How does a small protein get a hold on helices whose surface mixes small nonpolar side chains with long, charged ones? Nonpolar groups gain from being covered, while charged groups pay for the water they lose unless they find a partner. That was the problem posed by this site on a histidine kinase from Azospirillum.

The target sequence, possibly a single domain of the protein: MILMSADNPAGRKLEDLLPQIAGEVEAKTLKIAADPRPVARRVAENNARIVKLLEEAETLQRASLEALASIGPDEGPLGAPRIGSAA

The starting design, a minibinder of 90 residues: SSSSSKRYMFIFYSDDSFVALIIIKKDGNIYMTAYEGSPKSEPKEIARYKFNANGDVDLSEEEKEELRKLLKNNYEEFLKALKEIIKEKQ

Every structure and effect here was computed, and none was measured. Each variant carried one binder substitution and was compared with the best design so far.

## Variant 1: M9F

Under M9F, the predicted interface became neither stronger nor weaker. Methionine, on the binder's first strand, lay against target residues E26, T29, L30 and A48. Phenylalanine kept those neighbours and reached target V51, but the extra contact brought no clear benefit, and methionine stayed.

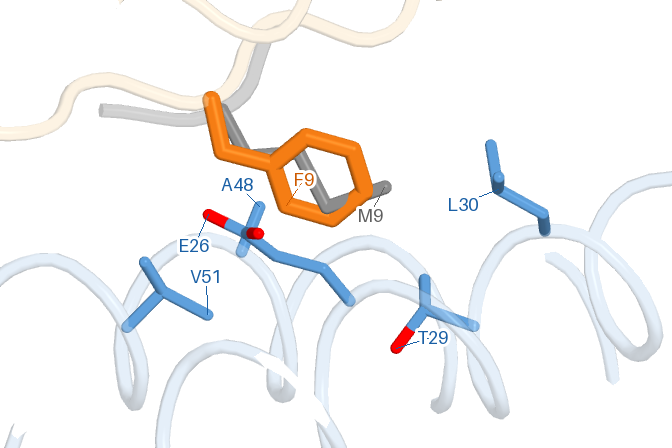
M9F, with the old side chain in gray, the new one in orange, and target E26, T29, L30, A48 and V51 in blue. Here and below, any dashes link polar atoms that lie close in one sampled model; only those that persist from model to model count as bonds in the text.

## Variant 2: Y13F

With Y13F, the binder was predicted to bind more strongly. This first-strand ring still rested against target R41 and E45, and now met A33 too. Elsewhere, binder I11 reached target A48, and binder E88 formed a salt bridge with target K52. Losing the hydroxyl may have let the ring settle beside nonpolar alanine. Y13F was carried forward.

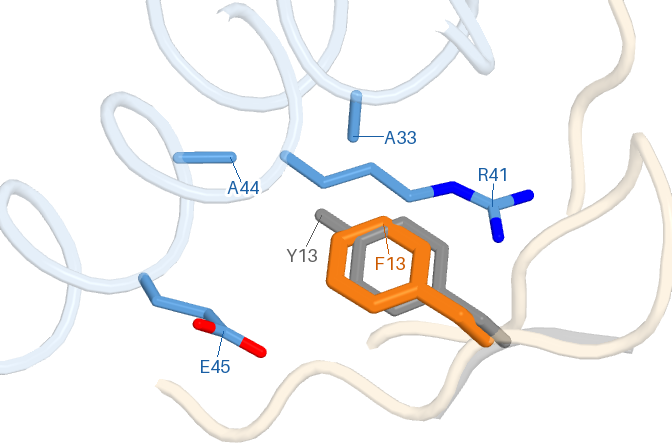
Y13F beside target A33, R41, A44 and E45.

## Variant 3: L79I

Grafting L79I onto the best design so far left its modelled grip unchanged. Neither isomer made a lasting target contact from the binder's second helix, and leucine was retained.

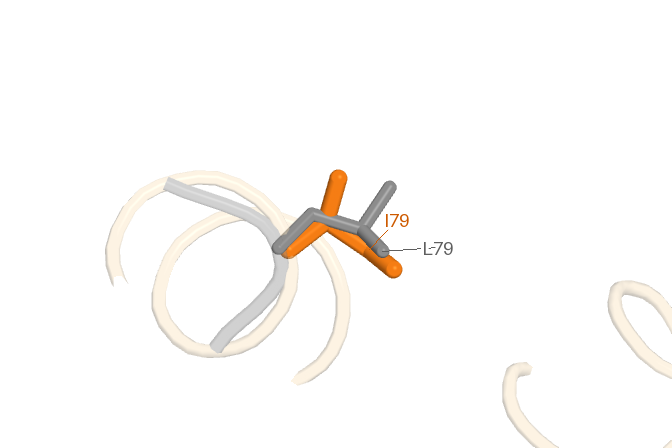
L79I, with no target residue near enough to draw.

## Variant 4: F18Y

Under F18Y, the computed interface stayed about as strong. On the second strand, either ring covered target L30, A33 and A34. Tyrosine added a hydrogen bond to the backbone of L30, and binder P43 met target K31. The bond may only have repaid the cost of taking the hydroxyl out of water. Phenylalanine stayed.

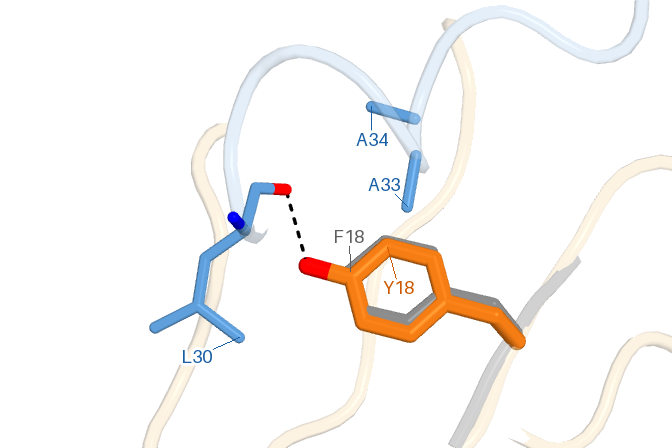
F18Y beside target L30, A33 and A34.

## Variant 5: S5P

With S5P, the binder was expected to bind about as strongly. Serine and proline alike only grazed target E58 from the binder's opening loop. The stiffer residue seemed tolerated, but was not kept.

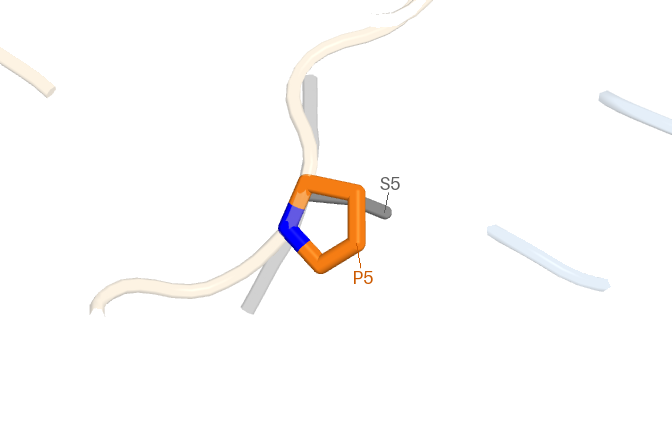
S5P, with no target residue close enough to show.

## Variant 6: S3E

Adding S3E improved the predicted grip. In the best design so far, this loop serine had no stable target contact, whereas glutamate hydrogen-bonded through its backbone to target R62. Binder R7 also reached target A22 and G23, and the backbone of binder S17 bonded to target R41, although binder Y8 and M9 lost touch with target K52 and A48, respectively.

A backbone bond does not require glutamate, and serine had made it in the starting design, so the benefit may have come from a shift in how the binder sat. S3E was carried forward.

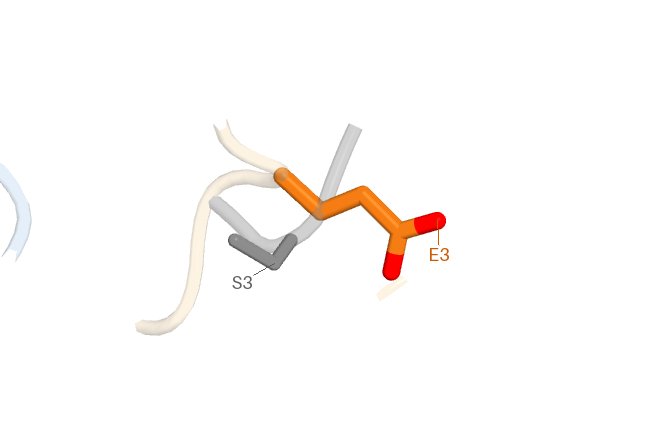
S3E, with no target residue within drawing range.

## Variant 7: S5K

Under S5K, the predicted interface became weaker. The loop serine had brushed target P19, E58 and R62, while lysine brushed only E58. Binder R7 lost target A22 and G23, though binder Y8 regained target K52. Since proline had been tolerated, lysine's length or charge was a likelier cause than the missing hydroxyl. Serine stayed.

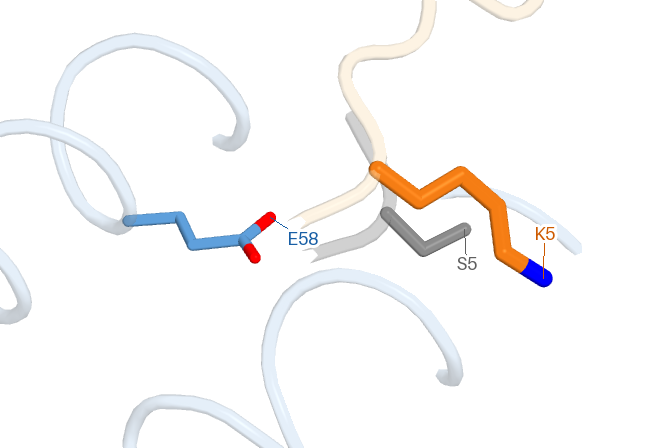
S5K near target E58.

## Variant 8: D16E

With D16E, the binder was predicted to bind less strongly. Both acids leaned on target P36 from a binder loop, so the local contact did not explain the result. Binder R7 again lost target A22 and G23, perhaps reflecting a shifted fit. Aspartate was retained.

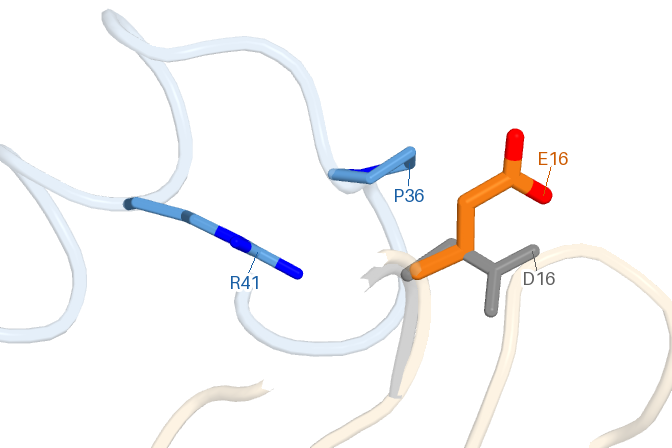
D16E beside target P36 and R41.

## Variant 9: Y8K

Introducing Y8K loosened the modelled grip. On the first strand, a ring lying against target E55 gave way to a salt bridge with it. Binder R7 lost target A22 and G23, and binder M9 lost target V51. The charge pair apparently could not replace the ring's broad surface, and tyrosine stayed.

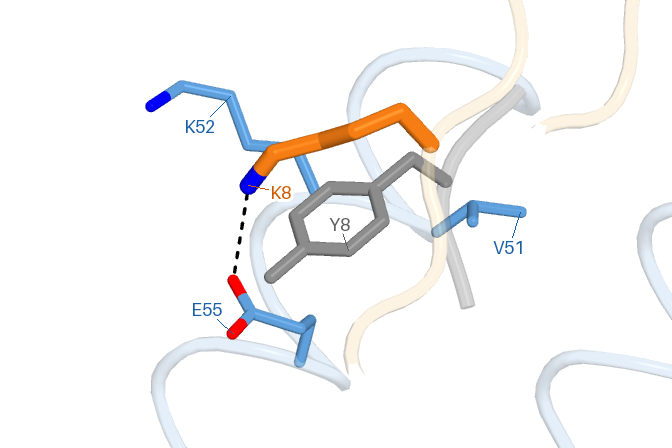
Y8K beside target V51, K52 and E55.

## Variant 10: Y35W

Under Y35W, the computed interface became stronger. Both third-strand rings touched target L30, and no new contact accounted for the gain. The larger indole may simply have covered that leucine more fully. Y35W was carried forward.

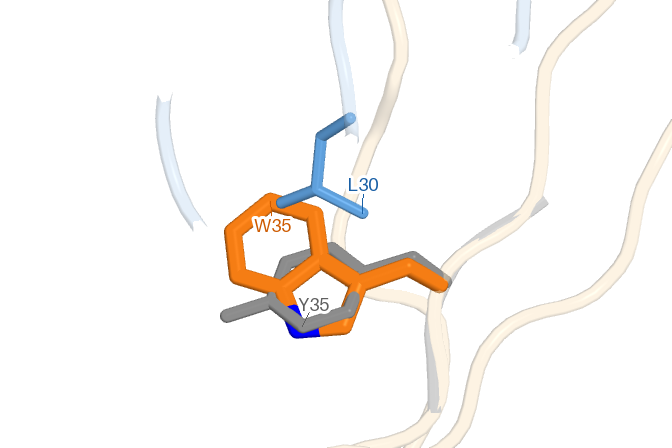
Y35W next to target L30.

## Variant 11: F13E

With F13E, the binder was expected to bind less strongly. Glutamate formed a salt bridge with target R41, but gave up the ring's packing against A33, R41 and E45. The binder's opening stretch shifted too: S4 moved from target R62 to T59, S5 bonded to target E58, and K6 lost target T59. Lost packing, and possibly an acid placed near target E45, seemed to outweigh the bridge. Phenylalanine stayed.

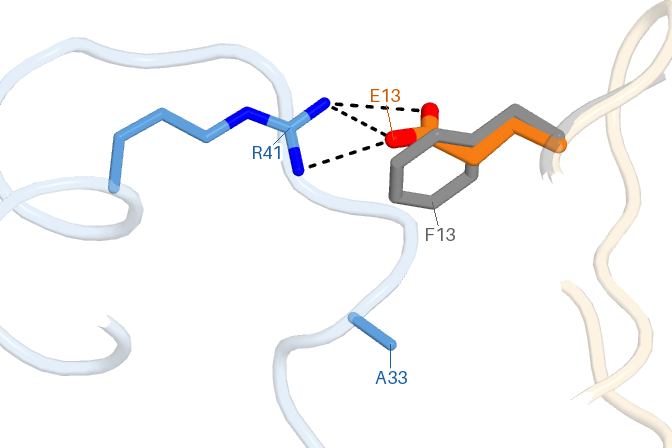
F13E near target A33 and R41, with the old binder laid onto the new pose.

## Variant 12: R7H

Grafting R7H onto the best design so far improved its predicted grip. On the first strand, histidine kept arginine's contacts with target P19, A22 and E26, lost G23, and replaced the salt bridge to E26 with a hydrogen bond. The backbones of binder S2 and E3 bonded to target R62, the E3 bond having come and gone between models, and binder S5 settled against target P19. The compact ring may have let the adjoining loop approach more closely. R7H was carried forward.

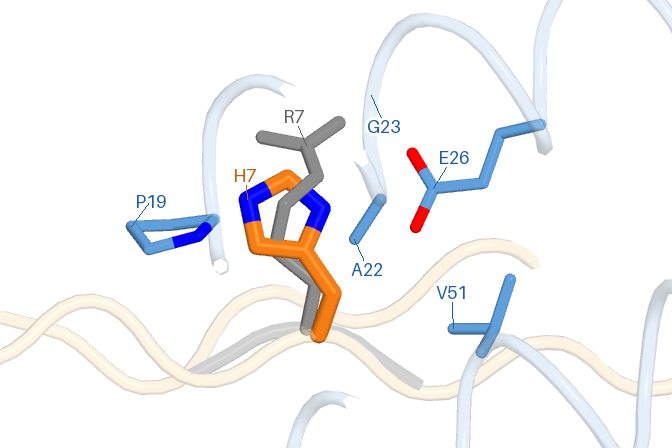
R7H among target P19, A22, G23, E26 and V51.

## Variant 13: A20V

Under A20V, the modelled interface became weaker. Alanine on the second strand had scarcely reached target L30. Valine made firm contact, but binder M9 left L30 and met target N47, while binder S2 and E3 lost their backbone bonds to target R62. The branched side chain probably crowded an occupied space, and alanine was retained.

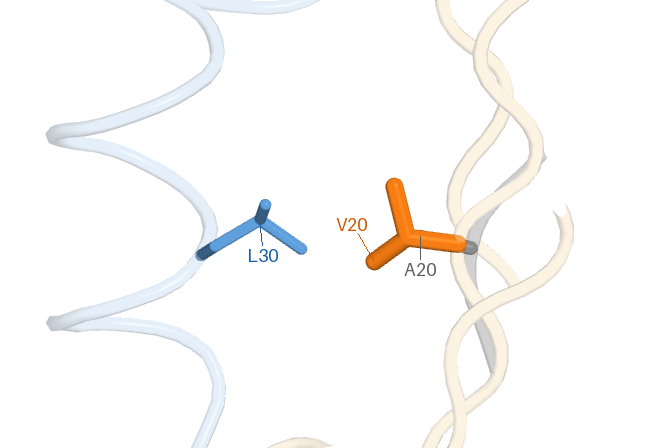
A20V next to target L30.

## Variant 14: W35L

With W35L, the binder was predicted to bind less strongly. Leucine still touched target L30, but binder S2 lost its hydrogen bonding to target R62, and binder F13 lost target A33. Tryptophan had now outdone both tyrosine and leucine, suggesting that breadth mattered here, and it stayed.

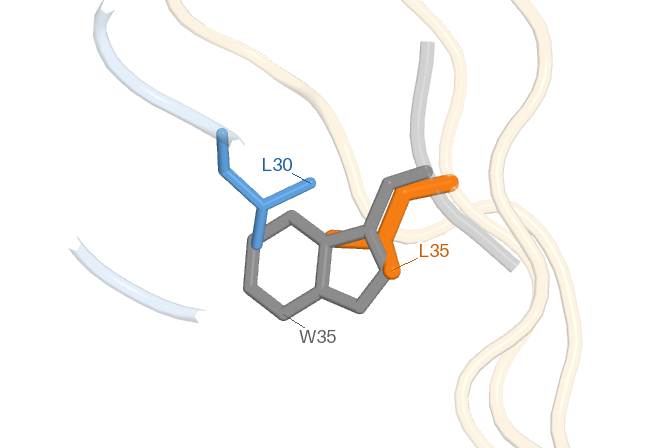
W35L next to target L30.

## Variant 15: F18E

Introducing F18E greatly loosened the predicted grip. Phenylalanine had covered target L30, A33 and A34; with glutamate, the binder could not be placed reliably, so its new contacts were unknown. A charge was probably a poor match for that nonpolar patch. The substitution was dropped.

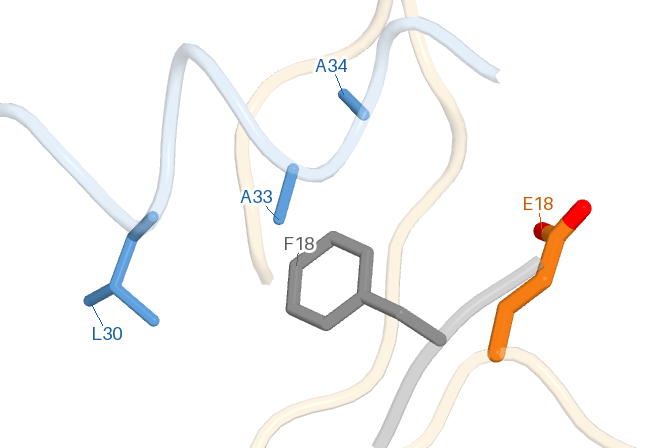
F18E laid onto the earlier design's pose, beside target L30, A33 and A34.

## Variant 16: P43F

Under P43F, the computed interface became neither stronger nor weaker. Phenylalanine preserved this loop's contact with target L30 and extended to K31. Touching a flexible lysine may have offered little, and proline stayed.

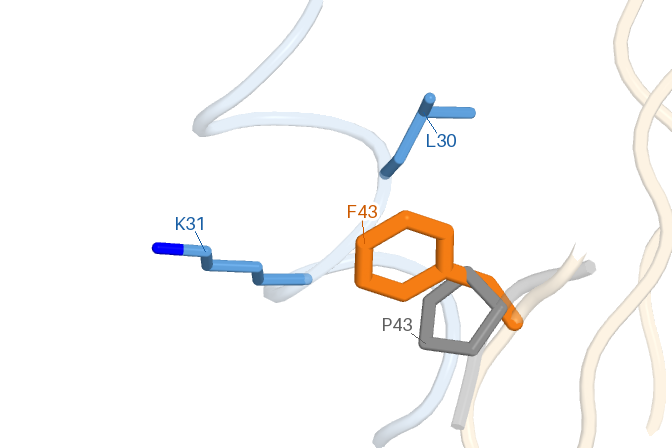
P43F beside target L30 and K31.

## Variant 17: F13G

With F13G, the binder was expected to bind far less strongly. The ring had spanned target A33, R41 and E45, whereas glycine hardly reached R41. Binder M9 and I11 lost target A48, and binder D16 lost target P36, although binder P39 gained target A34. Removing the side chain probably left a gap and made the strand more flexible. Phenylalanine was retained.

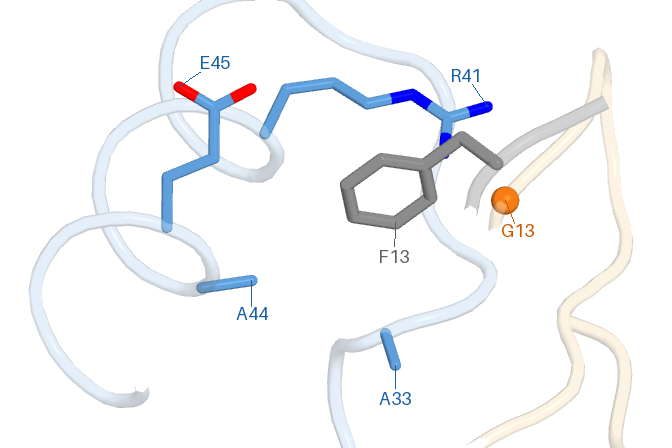
F13G beside target A33, R41, A44 and E45.

## Variant 18: F18Y

Grafting F18Y onto the best design so far, which had changed since this substitution was first tried, again left the modelled grip about the same. Tyrosine kept the contacts with target L30, A33 and A34 and bonded to the backbone of L30, while binder P43 met target K31. The ring seemed to matter more than the hydroxyl, and phenylalanine stayed.

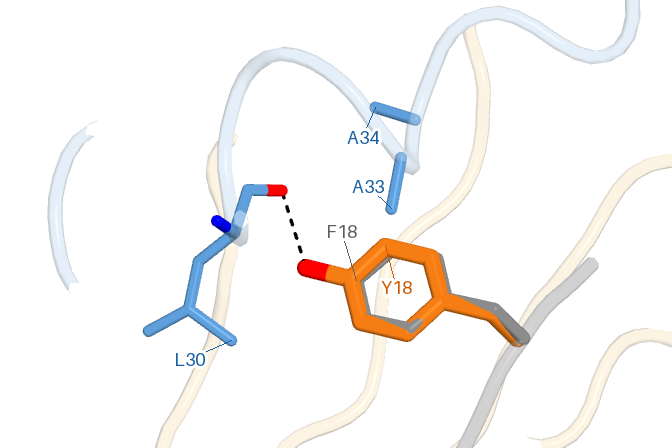
F18Y in the later design, beside target L30, A33 and A34.

## The resulting design

The best design overall carried S3E, R7H, Y13F and Y35W. It was predicted to bind far better than the starting design, and its interface was modelled with confidence.

Its sequence: SSESSKHYMFIFFSDDSFVALIIIKKDGNIYMTAWEGSPKSEPKEIARYKFNANGDVDLSEEEKEELRKLLKNNYEEFLKALKEIIKEKQ

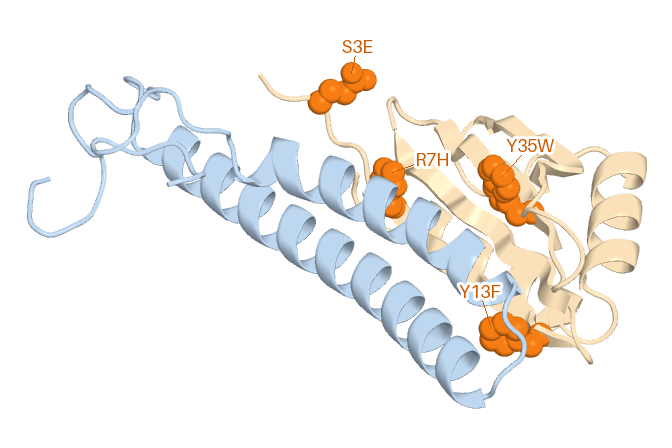
The whole final complex, with the target in pale blue, the binder in pale orange, and side chains that differ from the start as orange spheres.

So what did this target want from a binder? The predictions favored aromatic rings over its nonpolar surfaces: phenylalanine at binder position 13 against target A33, R41 and E45, phenylalanine or tyrosine at 18 over target L30, A33 and A34, and tryptophan at 35 on target L30. Binder M9 and I11 continued that surface toward target A48, with phenylalanine doing about as well at 9. Around this core, the predictions preferred glutamate at binder position 3, histidine at 7 facing target E26, tyrosine at 8 against target E55, aspartate at 16, and a small alanine at 20.

They disfavored replacing the rings at binder positions 8, 13 or 18 with the charged residues tried, even where a salt bridge formed. They also disfavored glycine at 13, lysine at 5, and extra bulk at 16 or 20. An added contact was often not enough to improve predicted binding, especially when it came at the expense of packing already in place.